Interviewer: The target is the KEOPS complex Pcc1-like subunit from Halobacteria: MSRPHAATLVFEYADERAARLVAGSVEQEIDDIEGDRSRAVLSRSGETVELRVEADDLVALRAGVNTWLSLVEVAESVAEV

The starting antibody Fv is: VH: QVQLQESGPGLVKPSETLSLTCTVSGFSVSNRIWHWVRQAPGKGLEWLGVIFVEGLTNYNTPFTSRLTISVDTSKNQFSLKLSSVTAADTAVYYCARSKILAFEHWGQGTLVTVSS VL: EIVLTQSPDFQSVTPKEKVTITCRASQSVDNILHWYQQKPDQSPKLLIKHATTLESGIPSRFSGSGSGTDFTLTINSLEAEDAATYYCQQTKSIPWTFGQGTKLEIK

Computed backbone of the complex, before any changes:
């Protein structure tokens, strides 16, 4: 059986507050994702946020990674990190 | 089902503060990303600002000194205050909710006219 | 600030025709571009999110394509109810911006 395609994105921040704000923004969006070609799983440990993106194929993986990266980037900008 | 409704005075005098409230039903105002957008008569859409989880805000550049967006969780509302208004601020004002930055829900809009 | 330029500004169209509206970004927005429909005296309505994803409840005659700087909204068989103004929006980079709009009218 073929394994799903996956990428793990790691974001490290200067302090735990920054990581919490970014993780909080992204986490609210994960449960409302409508696409069925990719999904994401988020975790935070201290100052680090991890986002694992899984997809059925590489095209879907790249699209998913780009979408989630843009959300993280906006959250960072608003939180000024 | 999420519903958004703008409310506030339709007429504001120049140099005064424009104040609007967006009442949210069907969802908690604390759990999403909320925006204000406006549209001058016959013109396009202009994003004004956003309020994020935990109350963080960001405002479009022309408005950074005049705009305040805030949340009242007890009333399930978020609001806009735009100070020192001029005729150029006459527009239909919309509140909106985003999901992954796409504005999926919009209020019906309220016209605010700035006139003596 | 990322400028979105739509083409055409205005188009008079015949029912059942295929209609194409373009949006060009002044710099890459990846796939973080959305399309809205606005009818007179109504609020905007989300059609397409993230360049290509059709919003729930939107008819399948609407589709979106493109990435980076060049994007297209397509209506494959125009219906009279599709007469409206169409806006693209980027949310890749703050401040978030809209295109100037494309008005479609029925001939």
């Amino acid at each position: 059986m073929s394994r799903p395609h996956a990428a793990t994105l790691v974001f490290e921040y200067a302090d735990e507050r920054a990581a919490r704000l970014v993780a909080g923004s992204v986490e609210q969006e994960i449960d409302d994702i409508e696409g069925d070609r990719s999904r994401a799983v988020l975790s935070r440990s201290g100052e680090t946020v991890e986002l694992r993106v899984e997809a059925d194929d590489l095209v879907a993986l790249r699209a998913g990674v780009n979408t989630w990266l843009s959300l993280v980037e906006v959250a960072e900008s608003v939180a000024e990190v | 089902q999420v519903q958004l409704q703008e409310s506030g005075p339709g007429l504001v005098k120049p140099s005064e503060t424009l104040s609007l409230t967006c009442t949210v039903s069907g969802f908690s105002v604390s759990n999403r990303i909320w925006h204000w957008v406006r549209q001058a008569p016959g013109k396009g859409l202009e994003w004004l600002g956003v309020i994020f989880v935990e109350g963080l805000t960001n405002y479009n550049t022309p408005f950074t000194s005049r705009l305040t967006i805030s949340v009242d969780t007890s009333k399930n509302q978020f609001s806009l205050k735009l100070s020192s208004v001029t005729a150029a601020d006459t527009a239909v004002y919309y509140c909106a909710r985003s999901k992954i930055l796409a504005f999926e829900h919009w209020g019906q809009g309220t016209l605010v006219t700035v006139s003596s | 600030e990322i400028v979105l330029t739509q083409s055409p500004d205005f188009q008079s169209v015949t029912p059942k025709e295929k209609v194409t509206i373009t949006c060009r970004a002044s710099q890459s927005v990846d796939n973080i571009l959305h399309w809205y429909q606005q009818k007179p005296d109504q609020s905007p309505k989300l059609l397409i999110k993230h360049a290509t994803t059709l919003e729930s409840g939107i008819p399948s005659r609407f589709s979106g394509s493109g990435s980076g700087t060049d994007f297209t909204l397509t209506i494959n068989s125009l219906e009279a109810e599709d007469a409206a103004t169409y806006y693209c929006q980027q949310t890749k980079s703050i401040p978030w911006t809209f295109g100037q709009g494309t008005k479609l009218e029925i001939k």

All structures and binding effects here are predictions, not measurements, and may be mistaken.

The first round is F to S at position 52 of VH, numbering sequentially along each chain. F52 rests against target S25, V74, A75 and V78. Does this make a weaker binder?

Designer: Yes, it is predicted to be weaker, so the start remains the current lead. No reliable pose emerges. Serine is probably too small and polar to cover that mostly hydrophobic patch.

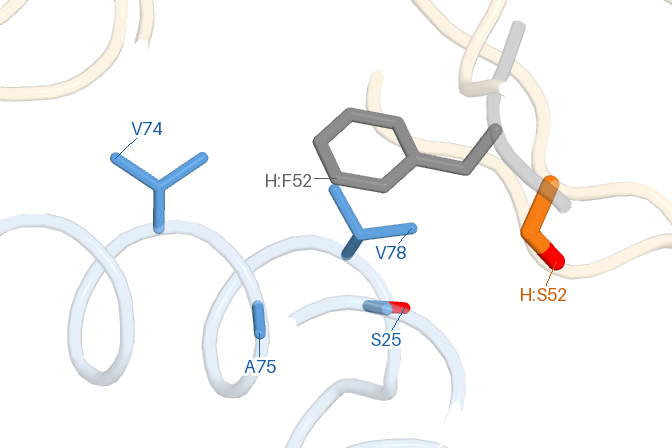
VH F to S at position 52, with the old side chain gray, the new one orange, and target S25, V74, A75 and V78 blue. Throughout, dashed lines are the polar contacts of just the one model drawn; the text goes by what most predictions agree on, which may be fewer bonds.

Interviewer: VH L101, in CDR-H3, lies against target L71 and V74. Say what L to N at position 101 does to the interaction.

Designer: It loosens the predicted interaction and is dropped. The pose is uncertain, but a polar amide likely makes a poor partner for two aliphatic side chains.

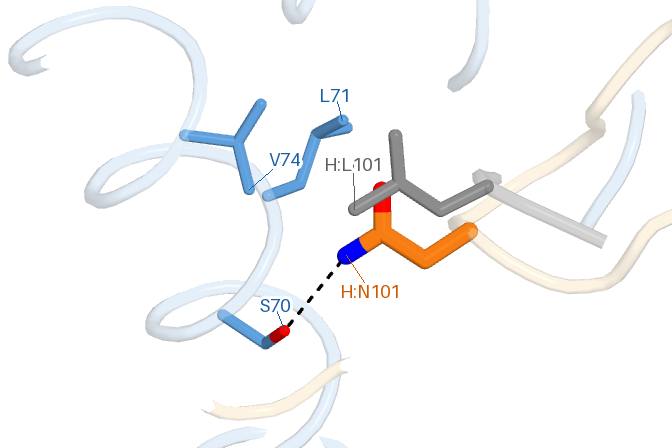
VH L to N at position 101, with target S70, L71 and V74.

Interviewer: Back to VH F52 and its patch around target V78. Does F to A at position 52 give a better binder than the current lead?

Designer: No, a poorer one is predicted, with no dependable pose. Alanine is nonpolar but short, which suggests that this position also needs reach.

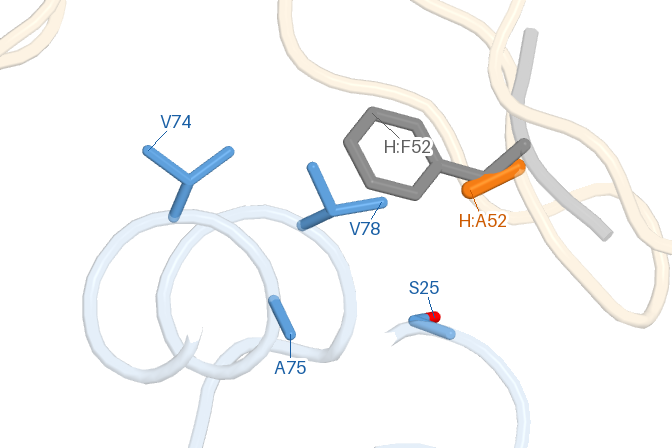
VH F to A at position 52, with target S25, V74, A75 and V78.

Interviewer: VH N31, in CDR-H1, only grazes target Q28. Does N to L at position 31 weaken binding?

Designer: No, predicted binding is about unchanged, and N31 stays. Leucine also just brushes Q28, and VH V53 loses its packing there. Position 31 seems too peripheral to matter much.

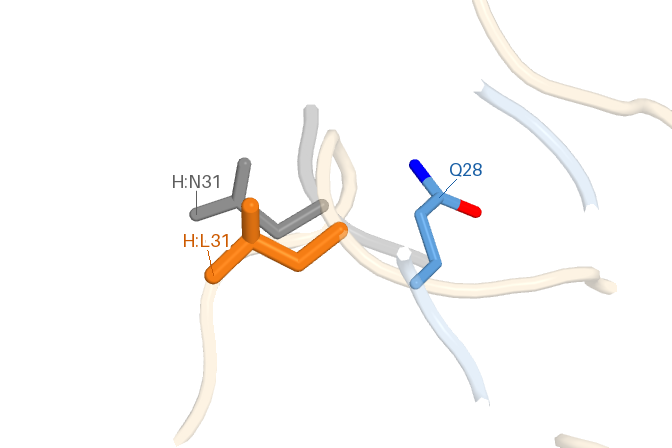
VH N to L at position 31, with target Q28.

Interviewer: What does VH F to M at position 52 do, replacing the ring that spans target S25, V74, A75 and V78?

Designer: It tightens the modelled interaction and becomes the current lead. M52 packs against target V78, and VH E54 gains a salt bridge to target R20, while VH R32 loses a hydrogen bond and V53 its packing at target Q28. A long, flexible hydrophobic chain may let CDR-H2 settle more comfortably.

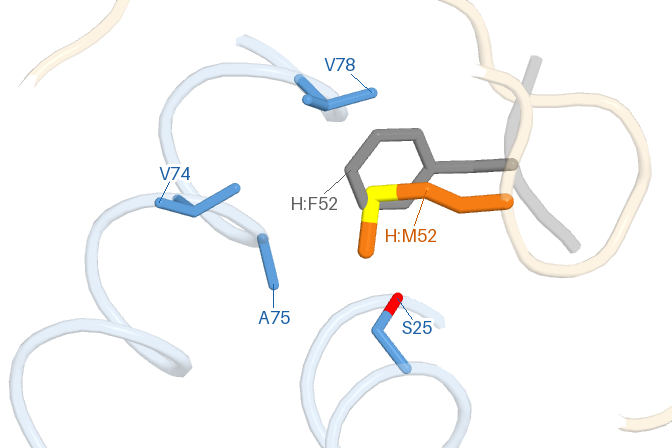
VH F to M at position 52, with target S25, V74, A75 and V78.

Interviewer: This round pairs I to L at position 100 with L to A at position 101, both in VH. I100 touches target W68 and hydrogen-bonds through its backbone to E29; L101 covers target S70, L71 and V74. Is this a better binder?

Designer: No, it is predicted to be far poorer and cannot be placed reliably. Reshaping one side chain and shortening the other may spoil the hydrophobic fit of CDR-H3, though their effects cannot be separated.

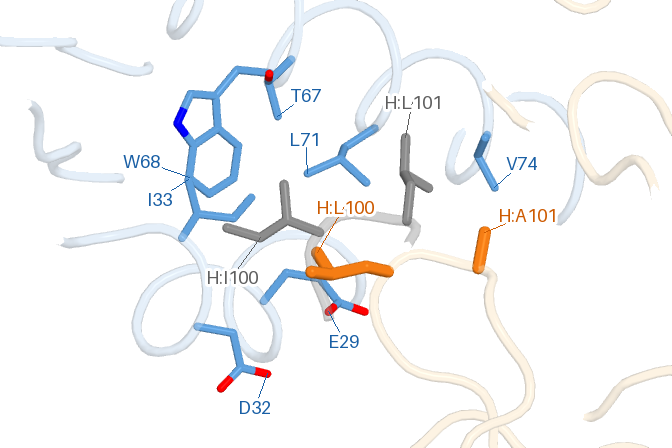
VH I to L at position 100 and L to A at position 101, with target E29, D32, I33, T67, W68, L71 and V74.

Interviewer: Next come VH R to F at position 97 and VL I to N at position 94. R97 forms a salt bridge with target D32, and I94 skims target V74, S77 and V78. Is binding weaker?

Designer: Yes, far weaker in the prediction, with no trustworthy pose. The cause could be the lost charge pair, an amide placed beside valines, or both.

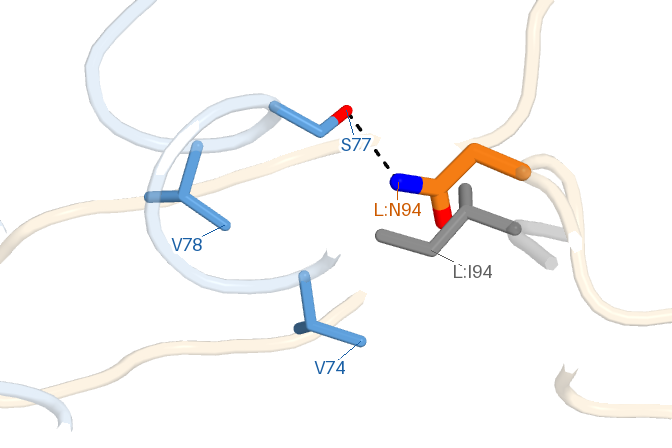
VL I to N at position 94, with target V74, S77 and V78.

Interviewer: VH L56 contacts target L21, V78 and A79, and VL H50 contacts target T67. Say what VH L to V at position 56 and VL H to Q at position 50 do together.

Designer: Nothing notable; the computed interaction holds, and neither is kept. V56 retains L21 and A79, while Q50 only grazes target I33 and T67. New CDR-L3 packing against target S77 and V78 may offset losses elsewhere, including the salt bridge from VH R32 to target D32.

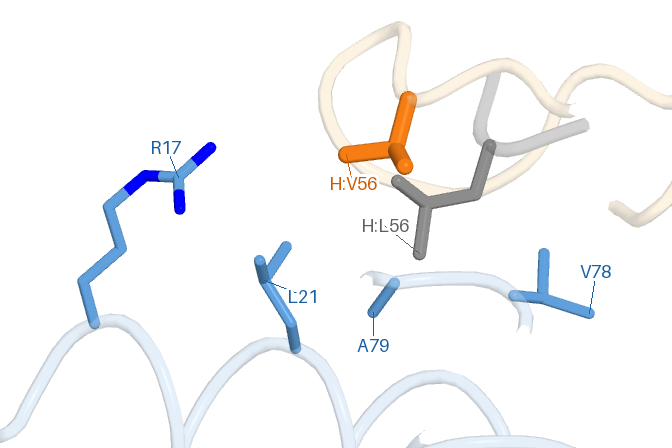
VH L to V at position 56, with target R17, L21, V78 and A79.

Interviewer: VH V53 sits against target G24 and S25. Does V to H at position 53 improve on the current lead?

Designer: Yes, it is the better binder by prediction and is carried forward. H53 keeps both contacts and adds target L21. Its flat ring probably suits the shallow spot that glycine leaves on the helix.

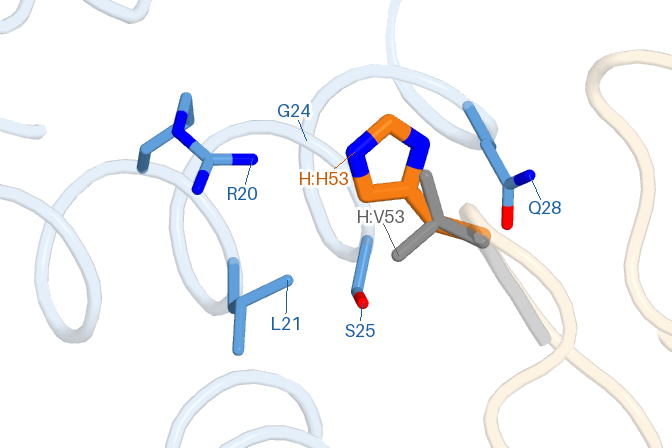
VH V to H at position 53, with target R20, L21, G24, S25 and Q28.

Interviewer: VL I32, in CDR-L1, leans on target T67 and S70. Does I to K at position 32 make a weaker binder?

Designer: Yes, a far weaker one is expected, and its pose is unresolved. Those target residues are polar but uncharged, so lysine may bury a charge with nothing to balance it.

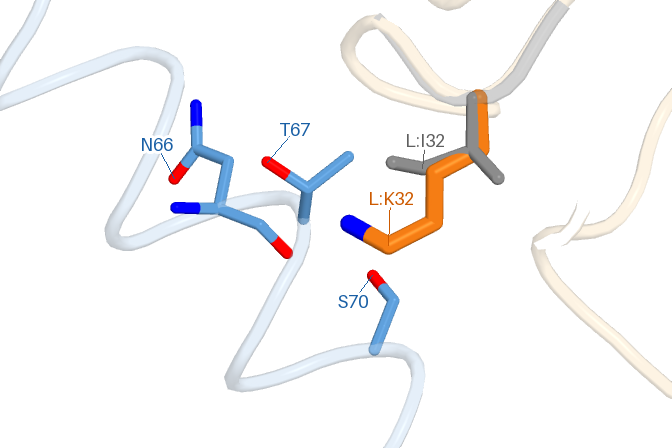
VL I to K at position 32, laid onto the earlier design's pose, with target N66, T67 and S70.

Interviewer: VH K99 packs against target D32, hydrogen-bonds to its backbone and forms a salt bridge with target E34. What does K to R at position 99 do?

Designer: The predicted interaction holds, so K99 stays. Arginine keeps the D32 contacts and trades the salt bridge for packing against target I33, while VL N31 gains a hydrogen bond to target T67. The exchanges appear to cancel.

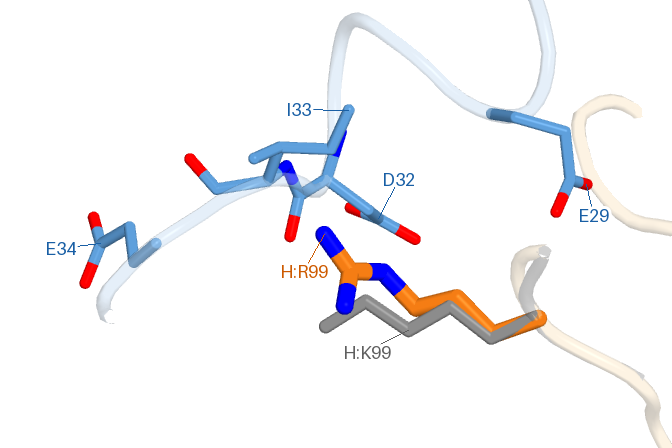
VH K to R at position 99, with target E29, D32, I33 and E34.

Interviewer: In VH, take M to T at position 52 with H to L at position 53. M52 touches target V78, and H53 covers target L21, G24 and S25. Is this version better?

Designer: No, it is computed to bind far more poorly, without a convincing pose. Shortening one side chain and removing its neighbor's ring may unseat CDR-H2, but this round cannot apportion the loss.

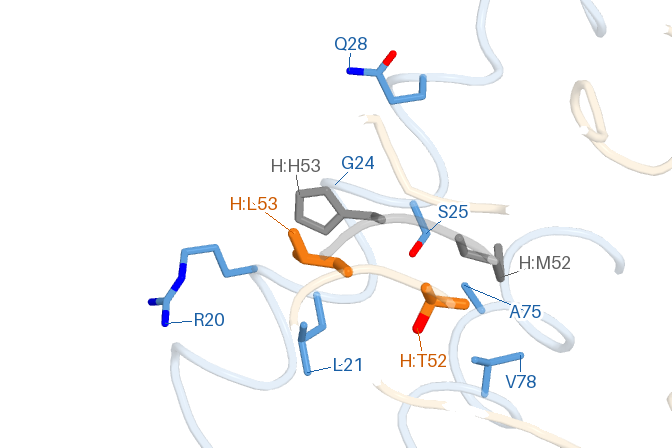
VH M to T at position 52 and H to L at position 53, with target R20, L21, G24, S25, Q28, A75 and V78.

Interviewer: VL I94 lightly brushes target V74, S77 and V78. Does I to P at position 94 weaken binding?

Designer: Yes, predicted binding is weaker, so it is dropped. P94 does pack against target S77, so the contacts don't explain the loss. Proline may constrain the CDR-L3 backbone unfavorably.

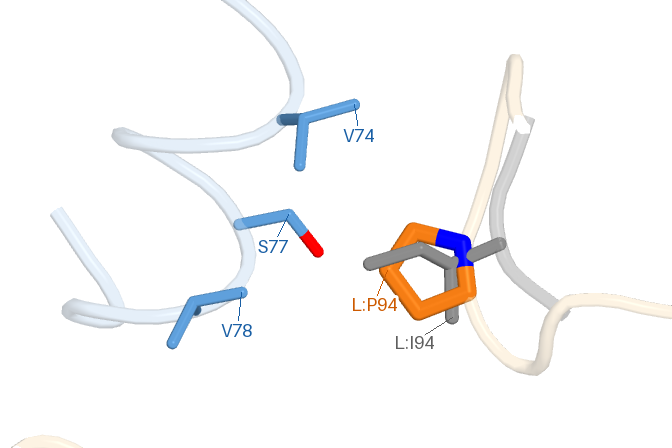
VL I to P at position 94, with target V74, S77 and V78.

Interviewer: Say what VH M to T at position 52 does alone, where methionine meets target V78.

Designer: It greatly loosens the modelled interaction, leaving no reliable pose, so M52 stays. This edit alone could account for the earlier paired loss. Like serine and alanine, threonine probably cannot reach the hydrophobic patch.

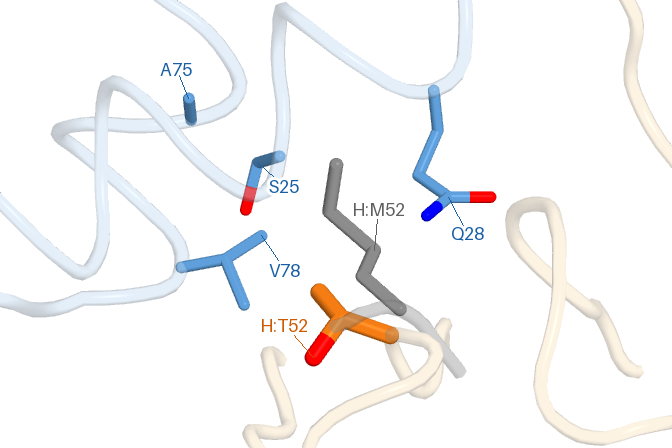
VH M to T at position 52, with target S25, Q28, A75 and V78.

Interviewer: Now VH L to Q at position 56 comes with VL W to F at position 96. L56 contacts target L21 and A79, and W96 contacts target V74. Is this a better binder?

Designer: Yes, it is predicted to be, and both edits enter the current lead. Q56 keeps L21, F96 keeps V74, and VH R32 gains a hydrogen bond to target Q28. Glutamine may suit a partly exposed site, or the smaller ring may fit more easily; neither edit can be credited alone.

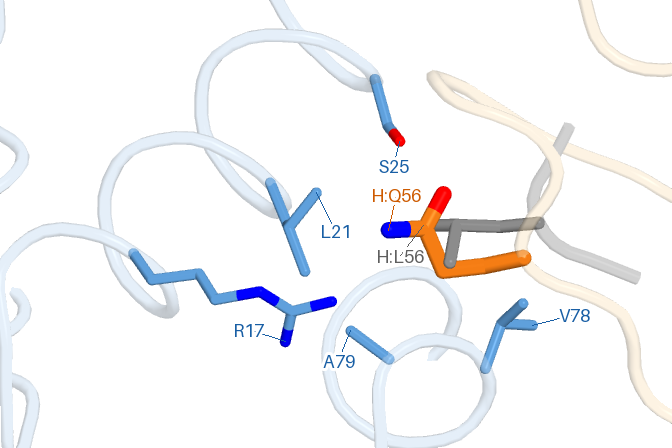
VH L to Q at position 56, with target R17, L21, S25, V78 and A79.

Interviewer: VH T57 scarcely reaches target V78. Does T to Y at position 57 make binding weaker?

Designer: No, expected binding is much the same, and T57 stays. Tyrosine also only grazes V78, so its bulk seems to go unused. VH R32 loses its hydrogen bond to target Q28, and VH N58 its packing against V78, at little apparent cost.

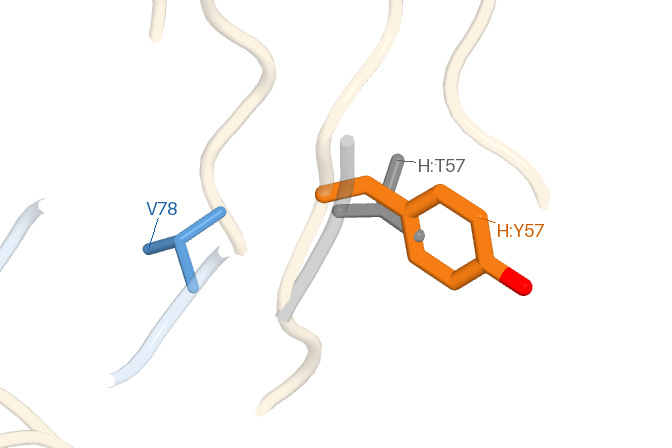
VH T to Y at position 57, with target V78.

Interviewer: In the current lead, VL I94 rests on target V74. What does I to L at position 94 do?

Designer: It tightens the predicted interaction and is kept. L94 packs against target S77 instead. Proline reaches that residue too, so the gain probably reflects leucine's shape and freer backbone more than the contact itself.

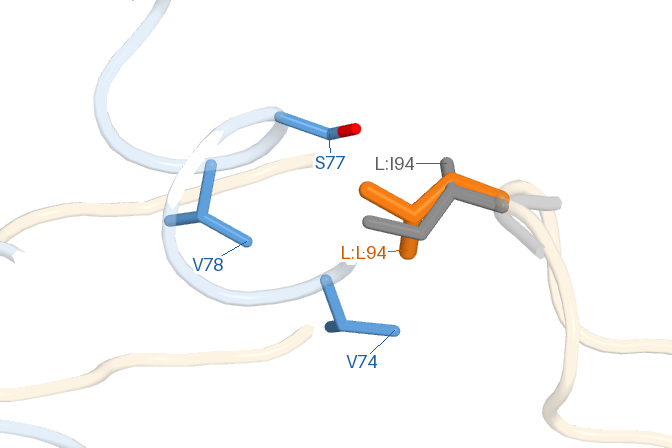
VL I to L at position 94, with target V74, S77 and V78.

Interviewer: VH R32 hydrogen-bonds to the backbone of target Q28 and forms a salt bridge with target D32. Does R to G at position 32 give a better binder?

Designer: No, the two are predicted to be on par, and R32 stays. Glycine merely skims Q28, and VH N58 loses its packing against target V78. The contacts don't explain this tolerance; perhaps those polar bonds gain little over bonds to water.

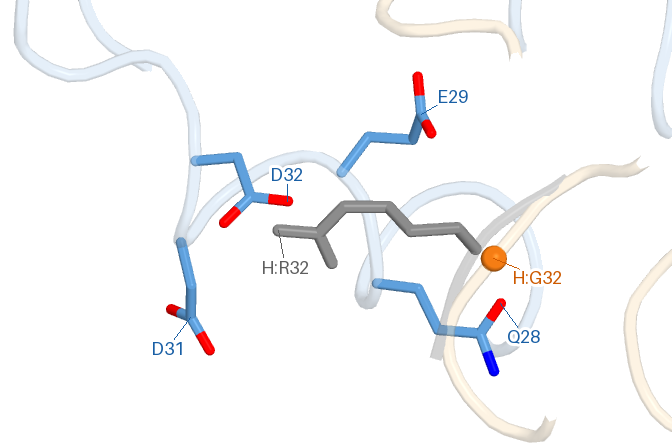
VH R to G at position 32, with target Q28, E29, D31 and D32.

Interviewer: Which design is best overall?

Designer: The current lead, with VH M52, H53 and Q56 and VL L94 and F96. It has a confidently modelled interface and is predicted to bind far better than the start: VH: QVQLQESGPGLVKPSETLSLTCTVSGFSVSNRIWHWVRQAPGKGLEWLGVIMHEGQTNYNTPFTSRLTISVDTSKNQFSLKLSSVTAADTAVYYCARSKILAFEHWGQGTLVTVSS VL: EIVLTQSPDFQSVTPKEKVTITCRASQSVDNILHWYQQKPDQSPKLLIKHATTLESGIPSRFSGSGSGTDFTLTINSLEAEDAATYYCQQTKSLPFTFGQGTKLEIK

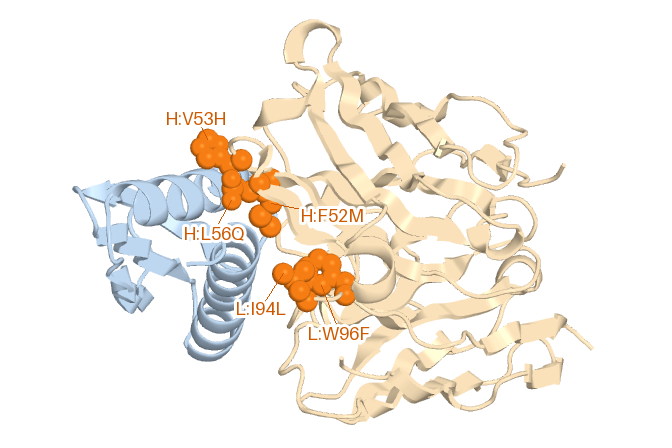
The final complex, with the target pale blue, the binder pale orange, and side chains that differ from the start as orange spheres.

Interviewer: What does this target want from a binder?

Designer: The predictions favor well-fitted hydrophobic packing against its helices. In VH, that means a long, flexible nonpolar chain at 52 for target A75 and V78, and histidine at 53 over target L21, G24 and S25. They favor keeping the aliphatic VH I100 and L101 against target T67, W68, S70, L71 and V74. In VL, they favor I32 against target T67 and S70, L94 against S77, and F96 against V74, the last supported only together with VH Q56.

Salt bridges link VH E54 to target R20, VL K92 to target E73, and VH R32 to target D32, although that last one appears dispensable. The things to avoid are short side chains at VH 52, a small polar one at VH 101, lysine at VL 32 and proline at VL 94.